The target is an ACT domain-containing protein from Candidatus Glassbacteria, and the binder is a small helical protein of 63 residues. ACT domains are small folds that often serve in regulation.

Target sequence: MAEYLVLSGIGPDKPGIARAISGEAYKAGCSIEDSRMAVLGGEFAILVLIGGERQAVELFAGKLKQLESETGLTLSMRYTKARPEFKVEKGVPYHLVVVGMDRTGIVFQVTELLSRHGINIGSLETEASHAPVTGTPMFRMTIAMEVPAEVPLRKVREGLAGLCDQLNMDFFLEARG

Starting binder sequence: SEEEEALRRMKEAARGLLRRYYGRFSPVQKRIADKAFRAISRARTIDEVARILIKAIELIKAQ

In silico complex, binder last:
């Protein structure tokens, strides 16, 4: 039966961190099921899902102190029965559509507002057209995004409403199934 | 208690990383970091802390 271990690491970035972690996983007979990492200046953060037979995962877990010494990171491990989802940060997929005539600044201001709430944009598409009856120039922006569970959606809606009022635009924000 | 200690250590490491660069952040980046500080405080597992931090770094760098 497969066992899973989440390895989390934070600290100074230096060459060989990924090699050290993957090498010990390989030696133990584990696989790296998923990973995510980021660098900021001289700092490094990593999240790794380790999987394998119980004995293999236990051998890898026993290397925690060695890996801390070799990598210089603060490392911690947590056993898990279920495969954690690294790509979805417990966010709900949403679709935001903004429509109106004035396109000046709306892309920047909407994306800035979403960024302030910690919302990452998956895709952004814009489309220019003309209203069928009046011929009025129209602007449409569609954003696919994932809203983390900790984000108060009501606050996001209020911000969008205020922004769109200022720019004389309409918006629709709905969950995607 | 060892699990609580590991969570505490990871929170301190994550906050330390952000705090070290905070003075150099733009106003937008500071807002991202501020939200990350609050999310880290509420986190209940070490992998949540790492996930929050990685996402914050990604957003900060995208600015």
């Amino acid at each position: 039966m497969a066992e899973y271990l989440v390895l989390s690491g934070i600290g100074p970035d230096k060459p060989g961190i990924a090699r050290a972690i993957s090498g010990e996983a390989y030696k133990a007979g584990c696989s790296i099921e998923d990973s995510r990492m980021a660098v900021l200046g001289g700092e490094f953060a990593i999240l790794v899902l380790i999987g394998g037979e119980r004995q293999a995962v236990e051998l890898f877990a026993g290397k925690l102190k060695q890996l801390e010494s070799e990598t210089g990171l603060t490392l911690s491990m947590r056993y898990t029965k279920a495969r954690p989802e690294f790509k979805v940060e417990k966010g709900v997929p949403y679709h935001l559509v903004v429509v109106g005539m004035d396109r000046t600044g709306i892309v920047f201001q909407v994306t800035e507002l979403l960024s302030r709430h910690g919302i990452n944009i998956g895709s952004l598409e814009t489309e220019a057209s003309h209203a069928p009856v009046t011929g009025t120039p129209m602007f449409r922006m569609t954003i696919a995004m994932e809203v983390p569970a900790e984000v108060p959606l009501r606050k996001v809606r209020e911000g969008l409403a205020g922004l769109c009022d200022q720019l004389n635009m309409d918006f629709f924000l709905e969950a995607r199934g | 208690s060892e699990e609580e200690e590991a969570l505490r250590r990871m929170k301190e490491a994550a906050r330390g990383l952000l705090r070290r660069y905070y003075g150099r952040f733009s106003p937008v980046q500071k807002r991202i970091a501020d939200k990350a500080f609050r999310a880290i405080s509420r986190a209940r597992t070490i992998d949540e802390v790492a996930r929050i931090l990685i996402k914050a770094i990604e957003l900060i760098k995208a600015q």

The site on the target is built mostly from strands: V6 to I10, R36 to V39 with L40, E43 to L47, and T74 to Y79. The loop from P84 to V88 borders it, and E68 sits on a nearby helix. The surface is mixed, with greasy residues such as I10, A38, L40 and L47 lying among charged ones such as R36, E43, E68, R78 and K87.

The binder meets it with helix 1 and helix 3. On helix 1, M10, A13 and L17 lie against the target, R9 pairs with E68, R20 pairs with E43, and Y21 covers L40 and G41. On helix 3, I46, L53, I54 and I57 supply greasy contact, D47 pairs with R78, and E58 pairs with R36.

Every structure here, and every effect on binding, is computed; no experiment stands behind them. Each trial starts from the best design so far, called the parent sequence.

## Trial 1: positions 13 and 58

Predict the consequence of A to Q at position 13 together with E to Q at position 58 for target engagement. Weaker engagement is predicted, so the parent sequence stays as it is. In the parent, the binder's small A13 rests on the target's I10 and T74, while E58 forms a salt bridge with R36. With both replacements, the model finds no dependable placement for the binder. Glutamine is larger than alanine and, unlike glutamate, has no charge to offer R36, so either change could plausibly hurt. The trial cannot say which does.

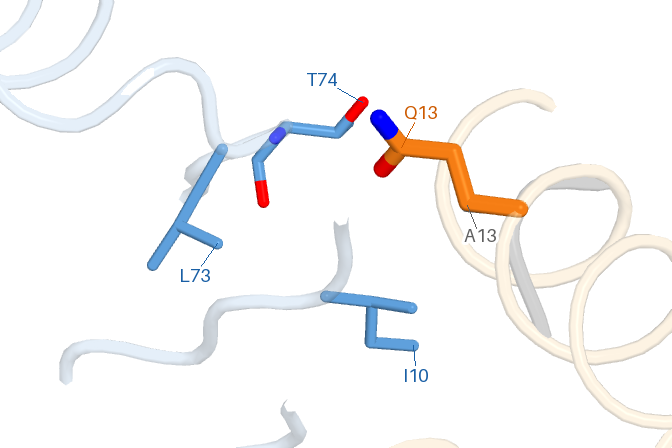
A to Q at binder position 13, laid onto the parent's pose, with target residues I10, L73 and T74; the old side chain is gray, the new one orange and the target's residues blue. In every panel, a dashed line is a polar contact in that particular model; some don't hold up in repeat predictions, and the text doesn't count them.

## Trial 2: position 13

Is the variant with A to G at position 13 worth pursuing for binding? Not on this evidence: predicted binding is about the same, and the parent sequence is kept. G13 has only a faint touch on the target's I10 where A13 rested on I10 and T74. Elsewhere, the binder's R9 loses its salt bridge with E68, and M10 loses its packing on T74 and L75. Those losses would suggest a decline, so the contacts do not explain the level result.

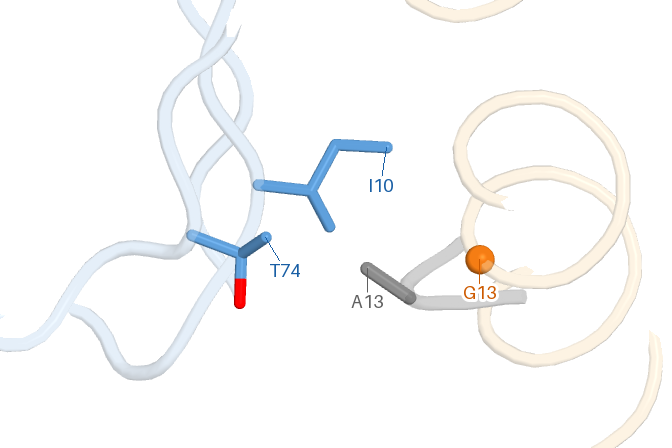
A to G at binder position 13, with target residues I10 and T74.

## Trial 3: positions 21 and 25

Do Y to F at position 21 and F to L at position 25 leave binding unchanged? No, binding is predicted to improve, and both replacements are carried forward. Y21, on helix 1, packs on the target's L40, G41 and E43 and hydrogen-bonds to the backbone of G42. F21 gives up that bond and the packing on E43 but stays on L40 and G41. In the loop, F25 packs on L40, whereas L25 has no lasting contact with the target. The contact list shrinks, so it does not account for the gain. One possibility is that a ring without a hydroxyl is more at ease beside greasy L40, but the two changes came together.

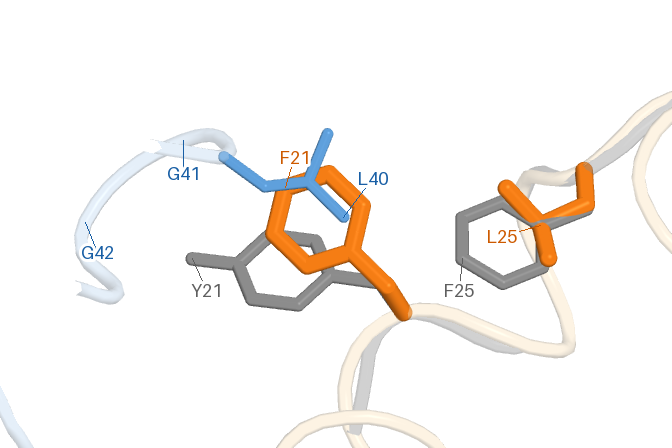
Y to F at binder position 21 and F to L at position 25, with the old binder laid onto the new pose and target residues L40, G41 and G42.

## Trial 4: positions 9 and 61

What consequence do R to Y at position 9 and K to V at position 61 have for the binding of the binder to the target? Binding is predicted to become much weaker, and the parent sequence stands. R9 pairs with the target's E68. K61, near the end of helix 3, hydrogen-bonds to the backbone of V39 and packs on L40. The variant has no trustworthy modelled pose, so its new contacts cannot be read. Both replacements remove a positive charge, and valine cannot make K61's side-chain hydrogen bond, which may be part of the cost.

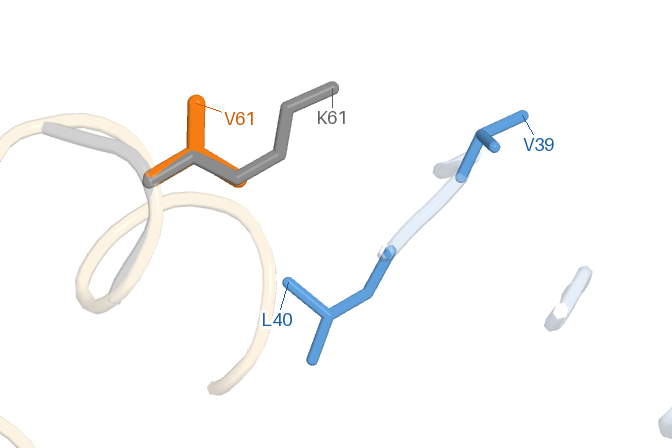
K to V at binder position 61, laid onto the parent's pose, with target residues V39 and L40.

## Trial 5: positions 14 and 54

May I ask whether the variant with A to I at position 14 and I to Y at position 54 binds the target less or more avidly than the parent sequence? Far less avidly, by prediction, so neither replacement is kept. A14 only grazes the target's I10. I54, in the middle of helix 3, is surrounded by R36, M37, A38, A45, I46 and L47. The predicted complex loses its definition with both changes. Tyrosine is bulkier than isoleucine and carries a polar hydroxyl, which may suit this enclosed spot badly, though the larger residue at 14 could also contribute.

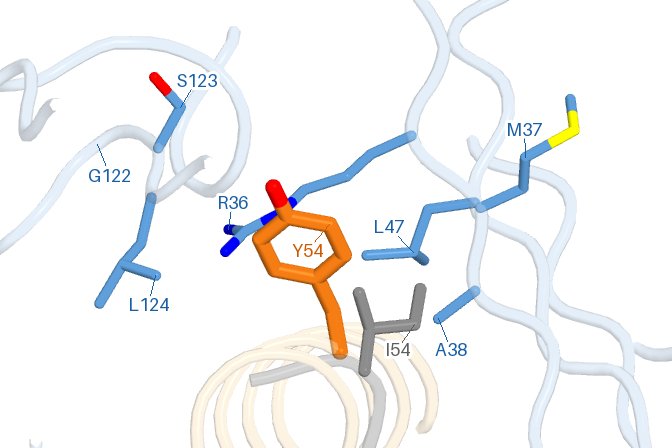
I to Y at binder position 54, laid onto the parent's pose, with target residues R36, M37, A38, L47, G122, S123 and L124.

## Trial 6: position 17

Is the variant with L to F at position 17 going to bind the target worse? Yes, worse is the prediction, and L17 remains. In the parent sequence, L17 on helix 1 packs on the target's E43. F17 reaches more of the surface, touching L40, E43 and F44, while R9 gains packing on T74 and I32 gains packing on F108. More contact therefore accompanies a poorer result, which the contacts leave unexplained. The larger ring may simply fit less comfortably than leucine.

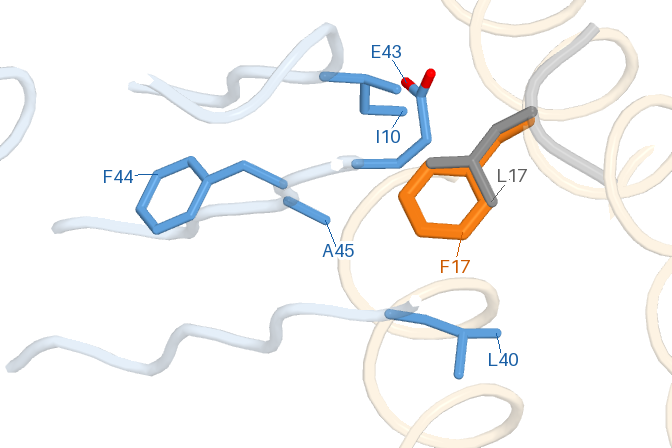
L to F at binder position 17, with target residues I10, L40, E43, F44 and A45.

## Trial 7: position 17

Predict the consequence of L to Y at position 17 for target engagement. Much weaker engagement is expected, and again the parent sequence is retained. L17's packing on the target's E43 has no readable successor, because the binder's placement becomes uncertain. Tyrosine shares phenylalanine's bulk and adds a polar hydroxyl, a combination that may be harder to accommodate here.

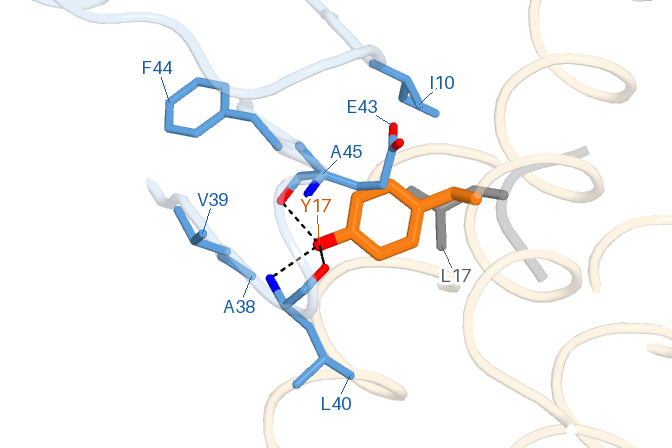
L to Y at binder position 17, with target residues I10, A38, V39, L40, E43, F44 and A45.

## Trial 8: position 51

Is the variant with R to E at position 51 worth pursuing for binding? Yes, it is predicted to bind far better, and E51 joins the parent sequence. R51, on helix 3, packs on the target's L47. E51 keeps that contact, adds packing on F86, K87 and V88, and hydrogen-bonds to the backbone of K87. Elsewhere, M10 gains packing on G9, T45 gains packing on R78, and the backbone of I46 bonds to S8. E58 loses its salt bridge with R36, so that pairing is evidently not essential to the gain. A likely reason is charge: an acid suits the neighbourhood of K87 better than another base does.

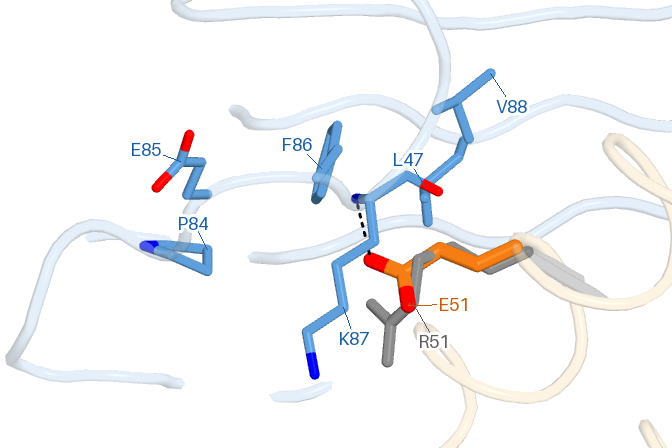
R to E at binder position 51, with target residues L47, P84, E85, F86, K87 and V88.

## Trial 9: position 54

Does I to V at position 54 leave binding unchanged? No, binding is predicted to fall sharply, and I54 stays. In the parent, I54 packs on the target's R36, M37, A38, A45, I46 and V88. Valine is just as greasy but one carbon smaller, and with it the model cannot settle the binder on the site. The shorter side chain may fill this spot incompletely, which would make size matter here as well as greasiness.

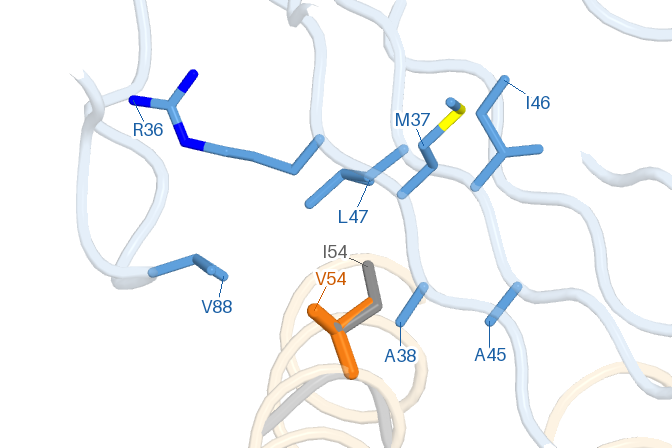
I to V at binder position 54, laid onto the parent's pose, with target residues R36, M37, A38, A45, I46, L47 and V88.

## Trial 10: positions 58 and 61

What consequence do E to D at position 58 and K to R at position 61 have for the binding of the binder to the target? Weaker binding is predicted, and the parent sequence is unchanged. E58 now only brushes the target's M37 and V88, and D58 does little more with A38 and V88. The clearer change is at 61, where K61's hydrogen bond to the backbone of V39 and its packing on L40 give way to light touches on V39, L40 and E150. T45 and I46 also lose contacts with R78 and S8. Arginine keeps the positive charge, so charge alone may not be enough at 61, though the paired change leaves doubt.

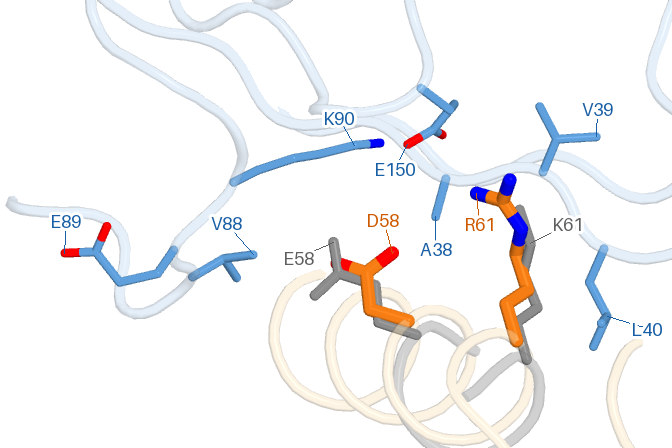
E to D at binder position 58 and K to R at position 61, with target residues A38, V39, L40, V88, E89, K90 and E150.

## Trial 11: position 47

May I ask whether the variant with D to W at position 47 binds the target less or more avidly than the parent sequence? Much less avidly, according to the prediction, so D47 is kept. D47 forms a salt bridge with the target's R78 and packs on V6 and L47. Tryptophan has no charge to pair with R78 and is far bulkier, either of which may explain why no reliable complex is modelled.

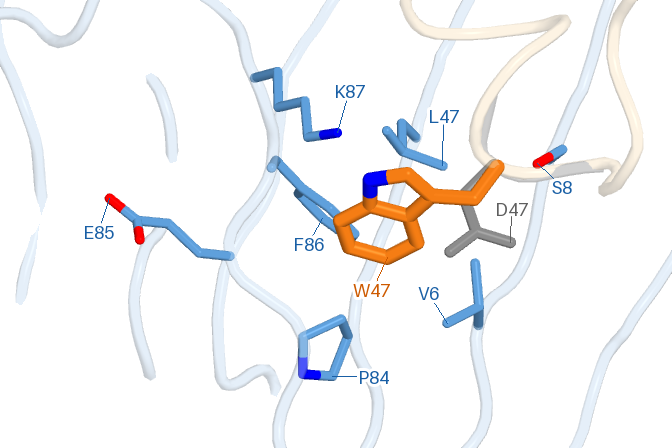
D to W at binder position 47, laid onto the parent's pose, with target residues V6, S8, L47, P84, E85, F86 and K87.

## Trial 12: positions 20 and 21

Is the variant with R to H at position 20 and F to P at position 21 going to bind the target worse? Yes, much worse by prediction, and both parent residues remain. R20 pairs with the target's E43, and F21 packs on L40, G41 and E43. Neither set of contacts can be traced in the variant. Proline tends to disrupt helices and lacks an aromatic ring, so it is a plausible culprit, but the histidine was not tested separately.

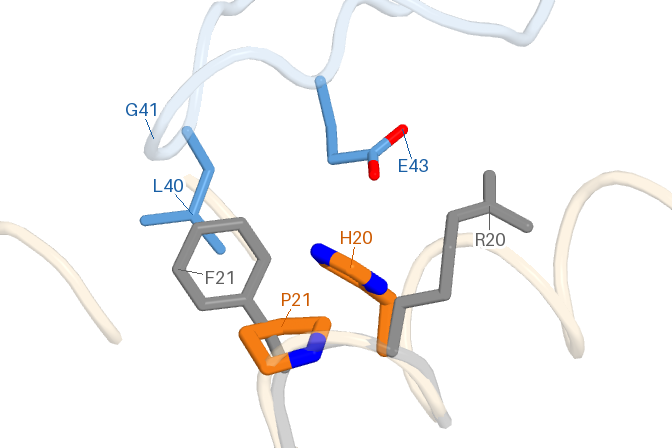
R to H at binder position 20 and F to P at position 21, laid onto the parent's pose, with target residues L40, G41 and E43.

## Trial 13: positions 14 and 55

Predict the consequence of A to V at position 14 and K to R at position 55 for target engagement. Far weaker engagement is predicted, and neither replacement is adopted. A14 scarcely meets the target's I10, while K55 hydrogen-bonds to the backbone of K87 and packs on K87 and V88. The variant's position on the target is not resolved. Valine adds bulk at 14 and arginine alters the shape at 55, but the contacts cannot divide the blame.

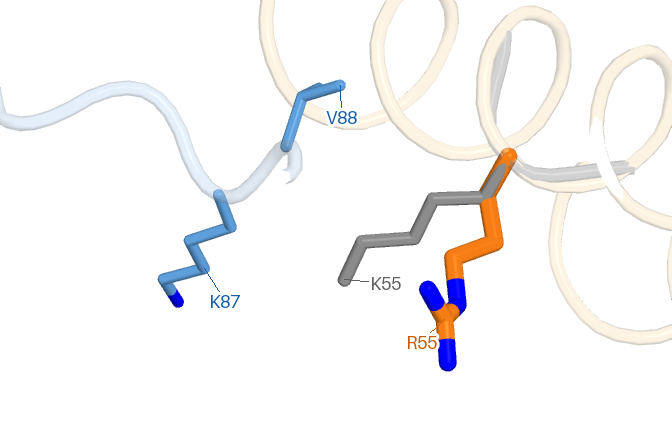
K to R at binder position 55, laid onto the parent's pose, with target residues K87 and V88.

## Trial 14: position 17

Is the variant with L to R at position 17 worth pursuing for binding? No, it is predicted to bind far worse, and L17 stays once more. L17 now packs on the target's I10 as well as E43. Arginine could in principle attract E43, yet no dependable pose emerges. Placing a charge beside greasy I10 may cost more than any such attraction returns.

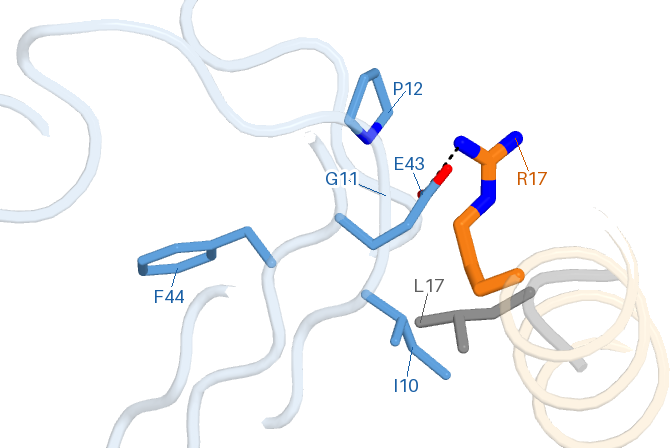
L to R at binder position 17, with target residues I10, G11, P12, E43 and F44.

## Trial 15: position 61

Does K to L at position 61 leave binding unchanged? No, a large drop is predicted, and K61 is retained. L61 still packs on the target's L40 but loses the hydrogen bond to the backbone of V39, which a leucine side chain cannot make. That loss is the likeliest reason. T45 also leaves R78, and I46 loses its backbone bond to S8 and its packing there.

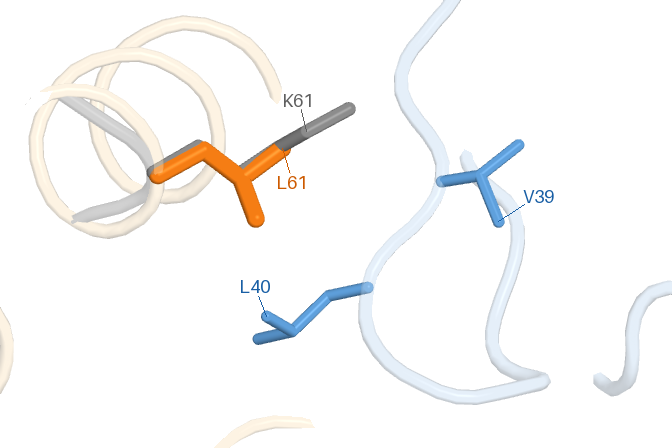
K to L at binder position 61, with the old binder laid onto the new pose and target residues V39 and L40.

## Trial 16: positions 51 and 55

What consequence do E to D at position 51 and K to R at position 55 have for the binding of the binder to the target? Binding is predicted to become weaker, and the parent sequence holds. E51's packing on the target's L47, F86, K87 and V88 and its bond to the backbone of K87 are replaced by a salt bridge between D51 and R36. K55's contacts with K87 and V88 also go, leaving R55 near R36, where like charges repel. E58 regains its salt bridge with R36, but I54 loses V88. Aspartate's shorter side chain may not serve the K87 region as glutamate does, though the two changes cannot be separated.

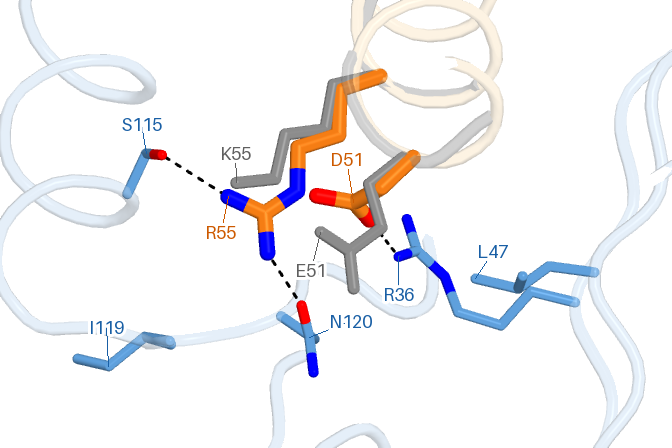
E to D at binder position 51 and K to R at position 55, with the old binder laid onto the new pose and target residues R36, L47, S115, I119 and N120.

## Trial 17: position 10

May I ask whether the variant with M to Q at position 10 binds the target less or more avidly than the parent sequence? More avidly, it is predicted, and Q10 is carried forward. M10, on helix 1, packs on the target's S8, G9, I10, T74 and S76. Q10 keeps its packing on S8 and S76 and hydrogen-bonds to both, as well as to the backbone of S8 and T74. A polar side chain probably suits this serine-lined patch better than a greasy one. The gain comes despite T45 leaving R78, E51 leaving L47, and I46 losing its backbone bond to S8.

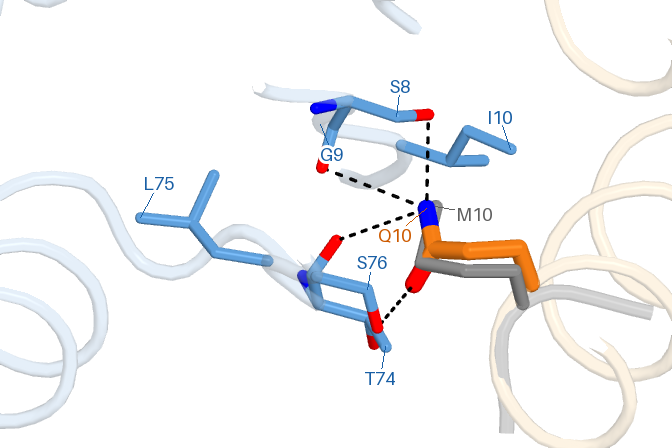
M to Q at binder position 10, with target residues S8, G9, I10, T74, L75 and S76.

## Trial 18: position 49

Is the variant with V to K at position 49 going to bind the target worse? Yes, much worse is the prediction, and V49 stays. V49 only skims the target's I10, so the parent's contacts alone do not foretell so large a fall. The variant has no settled pose to consult. A charged side chain near greasy I10 may be unwelcome.

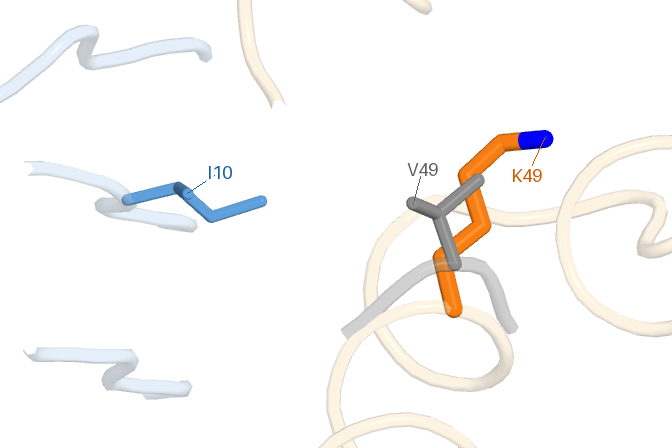
V to K at binder position 49, laid onto the parent's pose, with target residue I10.

## What this target wants from a binder

The best design is the parent sequence after trial 17. It carries Q10, F21, L25 and E51, and is predicted to bind far better than the starting sequence.

Final binder sequence: SEEEEALRRQKEAARGLLRRFYGRLSPVQKRIADKAFRAISRARTIDEVAEILIKAIELIKAQ

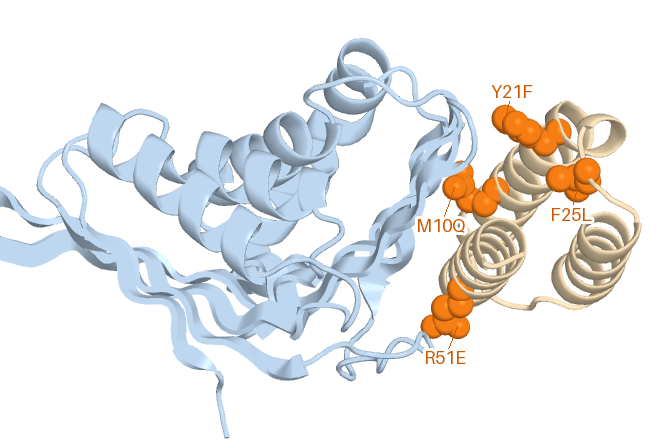
The whole final complex, with the target pale blue, the binder pale orange and the side chains that differ from the start shown as orange spheres.

The predictions favor a greasy core with polar and charged contacts placed around it. I54 is at the heart of that core, against R36, M37, A38, A45 and I46. Even valine is predicted to fail there, and tyrosine fared badly in a paired trial. L17 is best left as leucine, since phenylalanine, tyrosine and arginine all lower predicted binding. Position 13 tolerates glycine, while glutamine appeared only in a weaker pair.

Around the core, the side chain should match its neighbours. Glutamine at 10 suits S8, T74 and S76. Glutamate at 51 suits the loop around K87, and the paired trial with aspartate hints that its length matters too. D47 faces R78, and a bulky, uncharged tryptophan is a poor substitute. K61 should keep its bond to the backbone of V39: leucine loses it at great predicted cost, and arginine and valine did no better in pairs.

Some advice must stay tentative. An aromatic ring at 21 looks favorable against L40 and G41, and K55 looks worth keeping, but both were tested only alongside other changes. The same holds for leaving alanine at 14. The predictions also warn against putting a charge at 49, near I10. Finally, a longer contact list is no guarantee: F17 gained contacts and was predicted to be worse, while F21 and L25 together lost some and were predicted to be better.